The binder covers a mostly helical surface on a bacterial flagellar basal-body/hook protein C-terminal domain-containing protein. Alanines, leucines and methionines form a greasy patch there, bordered by charged and polar side chains. The starting design, an 86-residue minibinder, lies against it mainly through its first and fourth helices.

Target sequence: MIMATTLDHAFKVNTSGIITQRVKMTTIAENLANLMTLKDEETGLPYQKKYVTFEATGDGVRVSDIGRSTDPFARYFDPAAPQSDENGYFYLPNVDMPSEMVNLKYTEVMFEVNSNAFKLTKQMYQTATELMK

Starting binder sequence: MSLRLEVFIAGILAANTGDKKVMQEALDILKKAKDDPDLLKNKPKAVKKTLDDLEDVIKKALKDPSNADDLKKIKKKAIKYIDEVI

The predicted pose of the binder on its target:
């Protein structure tokens, strides 16, 4: 009974971690997929980097917001590029590819950590309930 | 980097660069991925179909890497793939 209550809290913590890391991975993946999206159909501007904010709960974490970065768009000079303006510049999303790739890898590691912890907690819970039979 | 993320990144790089060498590298990675049981464990039929579709679109794009519609399809399938394996 007492061990089962402690394991229930652990389930909630691990589950919240899995859910929030999945949202973060999906957001980073969308940023990477849109690195060259020069015109977002919703805004008419280059794709704006998505970011996720989190807030603590009593039993873990949750996603509080998924927002768009207002950082300046990247500017590149290439007068030969068909997307360039009359001054020879084109604008790219405010996504930094090396940073997003590092963040994607880190988030994948954290997702696996939470998934492994959840699996262990589930096995411990199953063992405890069988011992109580 | 896991094979799961390697497939996604390869697809995105192929689409973003339109480079035949990058597309061929992506196809090589996809060949390994189709036989990996860890990628197929949660949604085996869906993931296998999405990997086949991704491979087919990249092969089509190799014939004409400047075709913007094919590059968009690669991105769409890569996003679908990563969403299915996470």

None of these binders has been made or assayed, so all structures and effects on binding are computed. Each design is compared with the working design, the best one up to that point.

## Arginine to lysine at 4

The binder's Arg4, on helix 1, rests against the target's Glu108 and forms salt bridges with it and Glu112. Can R4K do the same job?

Predicted affinity is lower, and the model cannot place the binder with confidence. Lysine keeps the charge, but probably lacks the reach and broad hydrogen-bonding tip needed to span both glutamates.

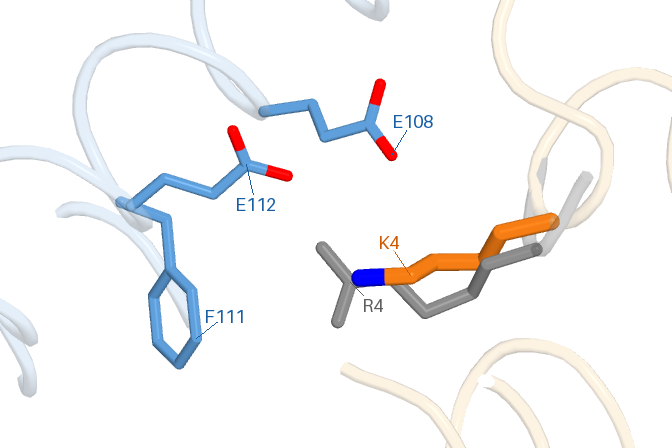
R4K beside the target's Glu108, Phe111 and Glu112, with the old side chain gray, the new one orange and target residues blue. Only one of the repeated predictions is pictured each time, with dashes for its possible hydrogen bonds; the text counts only contacts that most of the models share.

## Leucine at 75

On binder helix 4, Lys75 only grazes the target's Ala33 and Thr37. What happens with the hydrophobic edit K75L?

This design comes out behind in the prediction, with no reliable binding geometry. Such light contacts explain little, though this edge of the interface may prefer a flexible, polar side chain.

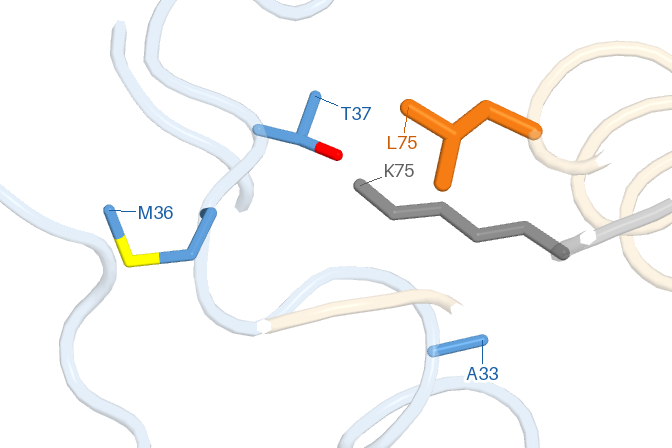
K75L laid onto the earlier design's pose, near the target's Ala33, Met36 and Thr37.

## Phenylalanine at 75

K75F puts an aromatic ring in place of the same lysine, at the fringe of the target's Ala33 and Thr37. Does a larger, flatter group suit the spot?

The edit is predicted to be damaging, and the pose is again uncertain. Both replacements remove a charged amine, which suggests that it matters more here than added greasy surface.

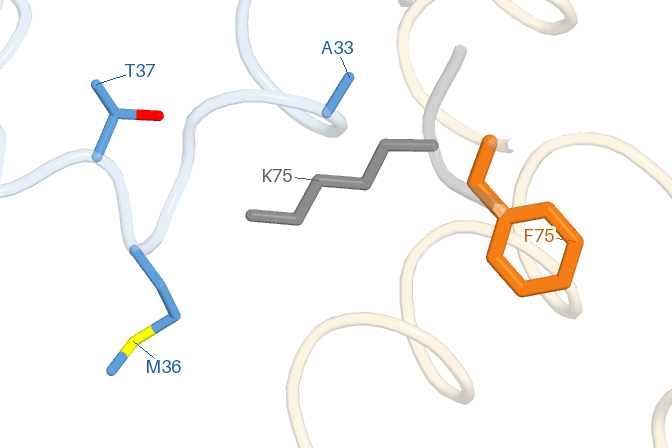
K75F superimposed on the earlier pose, with the target's Ala33, Met36 and Thr37.

## The first residue

The binder's Met1 sits in a loop and makes no lasting contact with the target. How does M1Y fare?

By the model, it is less likely to bind, and no trustworthy complex emerges. With no steady contact to lose, the cause is unclear.

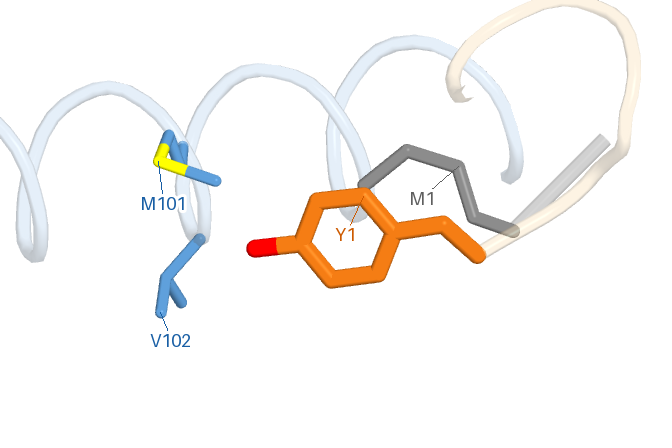
M1Y near the target's Met101 and Val102.

## A charge on helix 2

Val22, on binder helix 2, has no steady partner on the target. Does V22K make a difference?

Predicted affinity is far higher, and this becomes the working design. The new lysine has no steady partner either, so contacts do not explain the gain. Lysine favors helices more than valine does and is comfortable in water, so it may help the binder hold its fold.

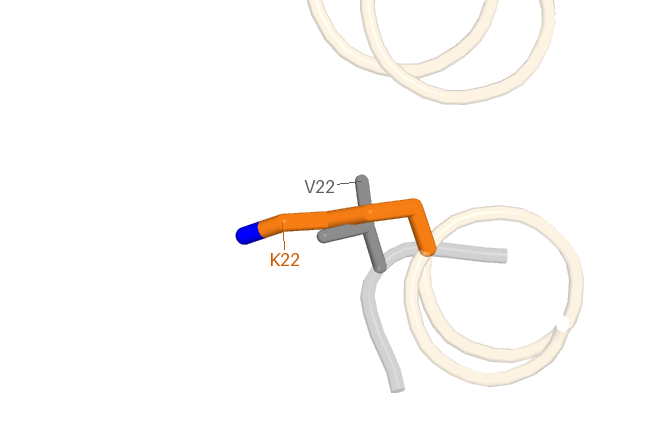
V22K, with no target residue close enough to be drawn.

## Proline at 5

The binder's Leu5 lies against the target's Leu104 and Glu108, near the start of helix 1. What does L5P do?

It falls far behind in the prediction, leaving the binder's placement in doubt. Proline gives up leucine's hydrophobic reach and constrains the backbone, either of which could unsettle this end of the interface.

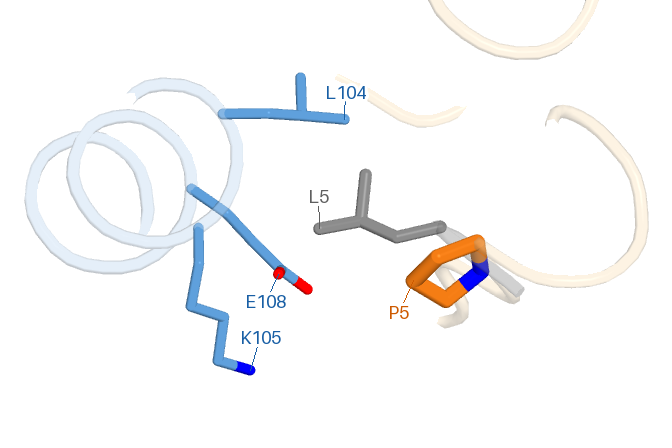
L5P opposite the target's Leu104, Lys105 and Glu108.

## Glutamine at 83

Asp83, on binder helix 4, forms a salt bridge with the target's Arg22 and also hydrogen-bonds to it through its own backbone. How does the neutral side chain of D83Q compare?

The edit is predicted to be advantageous and is carried forward. Gln83 gives up the salt bridge and hydrogen-bonds to the target's Thr26. Its longer side chain probably reaches that hydroxyl more easily, and glutamine also suits a helix better than aspartate.

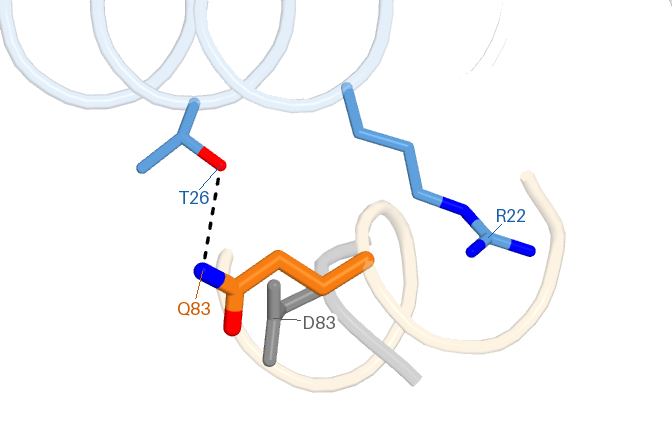
D83Q with the target's Arg22 and Thr26.

## Valine at 79

In the working design, Ile79 of helix 4 nestles against the target's Glu30 and Ala33. I79V removes one carbon; does that matter?

The change is predicted to be tolerated, but offers no clear gain and is not kept. Val79 touches the target's Ala29 instead, while the binder's Lys75 loses a hydrogen bond to the backbone of target Ala33. This shallow surface seems to accept either branched side chain.

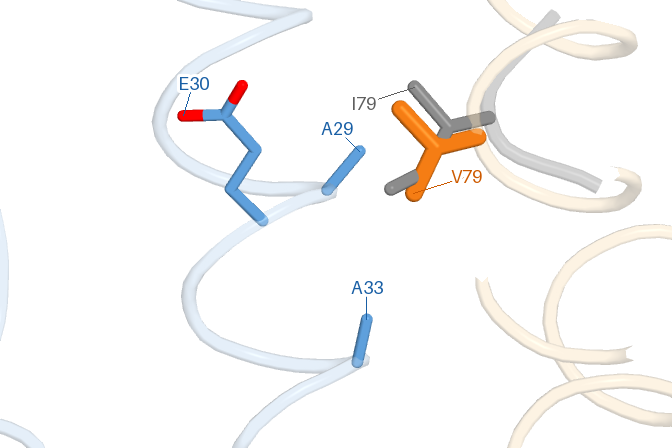
I79V against the target's Ala29, Glu30 and Ala33.

## Valine at 12

The binder's Ile12, on helix 1, covers the target's Leu32 and Ala33. What does the same trimming, I12V, do here?

Predicted affinity is about the same, so isoleucine stays. Val12 keeps Ala33 but loses Leu32, and a salt bridge appears between the binder's Lys72 and the target's Glu41. The loss and gain may offset each other.

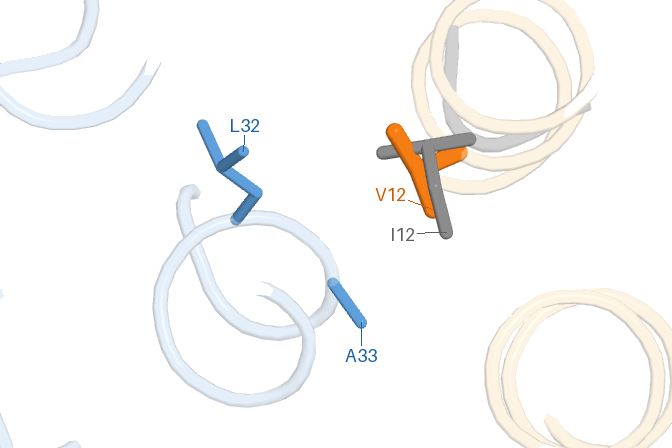
I12V beside the target's Leu32 and Ala33.

## Valine at 2

Ser2, in the binder's opening loop, hydrogen-bonds to the target's Glu108. What follows from S2V?

The design is less likely to bind, by the model. Val2 finds no steady contact, and the binder's Ile9 slips away from the target's Leu104. Valine has no hydroxyl to offer the glutamate, and losing that tether may loosen helix 1.

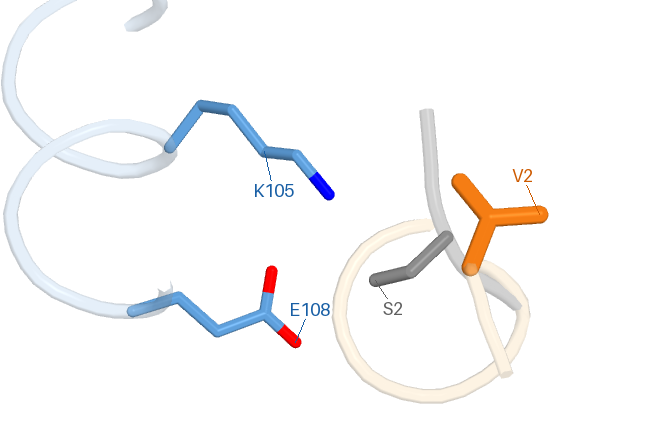
S2V near the target's Lys105 and Glu108.

## Positions 1, 16, 79 and 83

Next comes M1W+N16L+I79V+Q83N. The binder's Met1 now brushes target Met101, and its Asn16 hydrogen-bonds to the backbone of target Leu32 while leaning on Met36. Binder Ile79 meets target Glu30 and Ala33, and binder Gln83 bonds to target Thr26. How does the combination do?

It is predicted to be severely damaging, with no dependable pose. I79V alone was tolerated in the prediction, so suspicion falls on the others or their combination. Leucine's side chain cannot form Asn16's hydrogen bond, asparagine may fall short of Thr26, and tryptophan adds bulk, but none can be singled out.

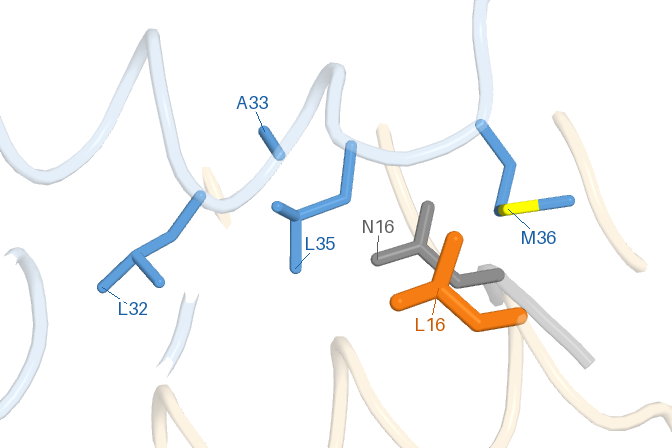
N16L among the target's Leu32, Ala33, Leu35 and Met36.

## Charge reversal at 80

Lys80 lies on binder helix 4 without any persistent target contact. Does reversing its charge with K80E register?

The design comes out level in the prediction and is set aside. Glu80 makes no steady contact either, and the position probably faces water, where either charge is at home.

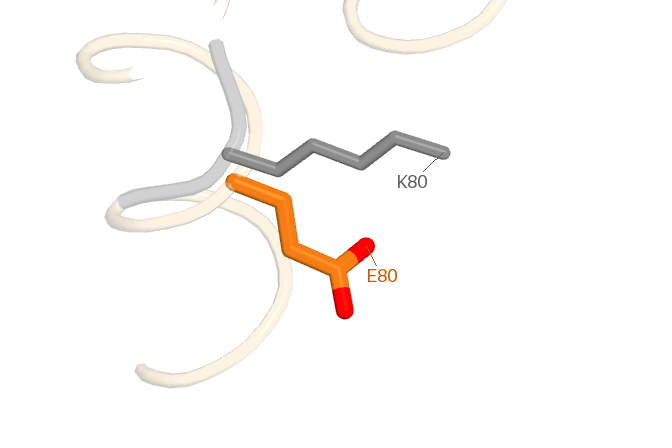
K80E, with no target residue within drawing range.

## Leucine at 12

I12L replaces the binder's Ile12, which sits on the target's Leu32 and Ala33, with its isomer. Are the two interchangeable?

Predicted affinity is much lower. Leu12 still touches both residues, but the binder's Phe8 loses target Leu32, and its Asn16 loses the hydrogen bond to that residue's backbone. Isoleucine and valine both branch next to the backbone, whereas leucine branches farther out and may push its neighbors off the target.

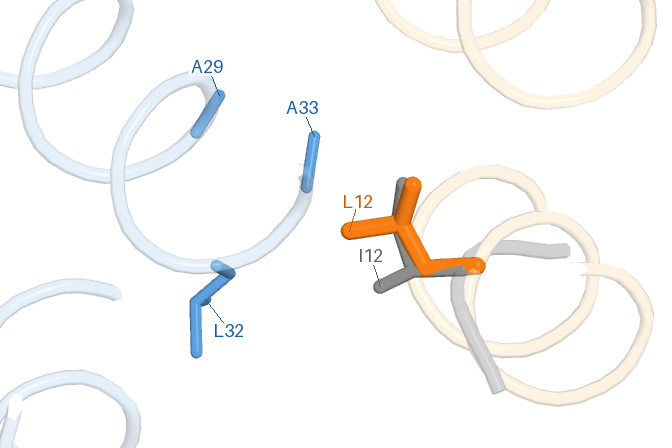
I12L with the target's Ala29, Leu32 and Ala33.

## Positions 6, 13, 43 and 86

Consider E6K+L13M+K43R+I86L. On binder helix 1, Glu6 has no steady target contact and Leu13 just reaches target Met97. In the binder's loops, Lys43 sits near the like-charged target Arg22, and Ile86 rests on target Met25 and Phe111. What is the net effect?

This design is more likely to bind, by the model, and becomes the working design. Met13 settles onto Met97, Leu86 keeps both partners, Arg43 stays near Arg22, and Lys6 still has no steady contact. The binder's Asn16 loses touch with target Met36. Methionine's flexible reach is a plausible contributor, but the credit belongs to the set.

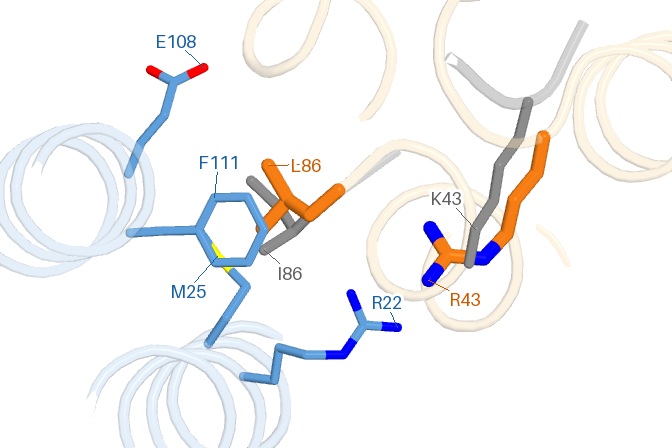
I86L and K43R with the target's Arg22, Met25, Glu108 and Phe111.

## Positions 4, 12, 13 and 75

R4K+I12L+M13K+K75T touches both interface helices. The binder's Arg4 pairs with target Glu108 and Glu112, its Ile12 covers target Leu32 and Ala33, and its Met13 meets target Met97. Its Lys75 now lies against target Ala33 and hydrogen-bonds to that residue's backbone. Where does this design land?

It comes out far behind in the prediction, without a convincing pose. R4K and I12L each lowered predicted affinity alone. Lys13 also brings charge to a greasy contact, and Thr75 is probably too short for the hydrogen bond, though neither effect is isolated.

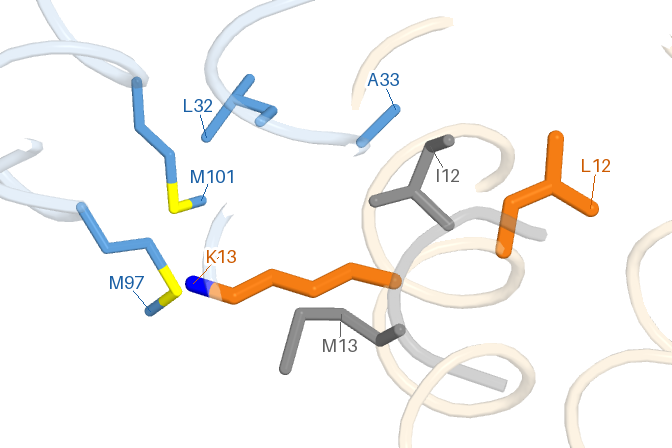
I12L and M13K laid onto the earlier pose, near the target's Leu32, Ala33, Met97 and Met101.

## Alanine at 9

Ile9, on binder helix 1, presses against the target's Met101 and Leu104. What happens when I9A shortens it to a methyl group?

Predicted affinity drops, and the edit is not kept. Ala9 only skims Met101. The binder's Met1, Asn16 and Leu86 gain contacts with the target's Met101, Met36 and Glu108, respectively, but these apparently cannot replace the lost hydrophobic packing.

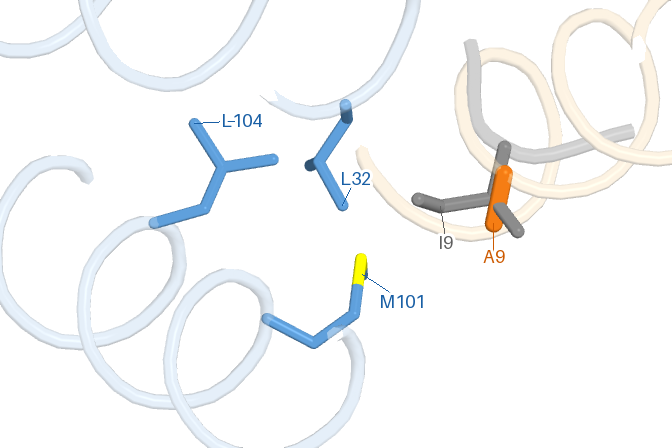
I9A facing the target's Leu32, Met101 and Leu104.

## Tyrosine at 8

The binder's Phe8, on helix 1, sits among the target's Ala29, Leu32 and Leu104. What does the added hydroxyl of F8Y do?

By the model, the design is far less likely to bind, so phenylalanine stays. Tyr8 still touches Ala29 and hydrogen-bonds to its backbone, but loses both leucines. Accommodating the hydroxyl probably shifts the ring out of its greasy seat.

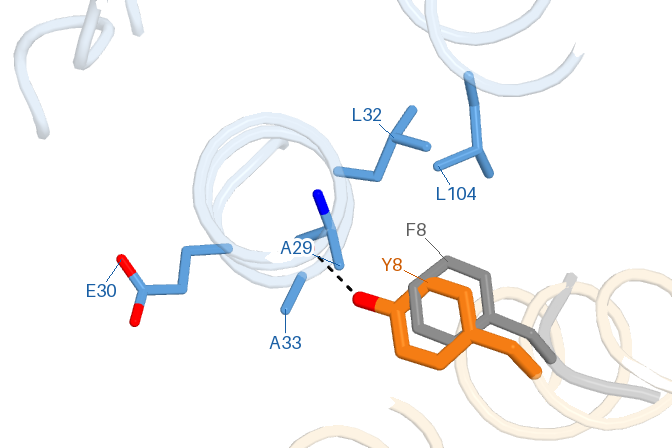
F8Y amid the target's Ala29, Glu30, Leu32, Ala33 and Leu104.

## What this target wants

The best design overall carries E6K+L13M+V22K+K43R+D83Q+I86L. It comes out far ahead of the start in the prediction, and its interface is modelled with confidence.

Final binder sequence: MSLRLKVFIAGIMAANTGDKKKMQEALDILKKAKDDPDLLKNRPKAVKKTLDDLEDVIKKALKDPSNADDLKKIKKKAIKYIQEVL

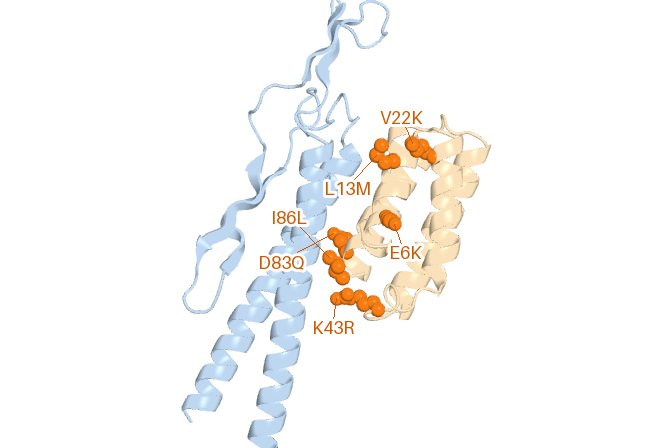
The final complex, with the target pale blue, the binder pale orange and side chains that differ from the start as orange spheres.

The predictions favor a closely fitted hydrophobic face on binder helix 1. Leu5 and Ile9 cover the target around Met101 and Leu104, Phe8 sits among target Ala29, Leu32 and Leu104, and position 12 takes isoleucine or valine over target Ala33. Binder Met13 and Leu86 extend the packing to target Met97 and to Met25 and Phe111, though neither edit was tried alone. Binder position 79 accepts isoleucine or valine.

Around this core, the predictions favor well-placed polar groups: binder Ser2 and Arg4 facing the target's glutamates, Asn16 and Lys75 bonding to the backbone of target Leu32 and Ala33, and Gln83 reaching target Thr26. Away from the interface, they strongly prefer lysine to valine at binder position 22.

On the binder, they argue against proline at 5, alanine at 9, tyrosine at 1, and hydrophobic replacements at 2 or 75. Even conservative swaps, such as lysine at 4, tyrosine at 8 and leucine at 12, lower predicted affinity, suggesting that this surface is particular about shape as well as chemistry.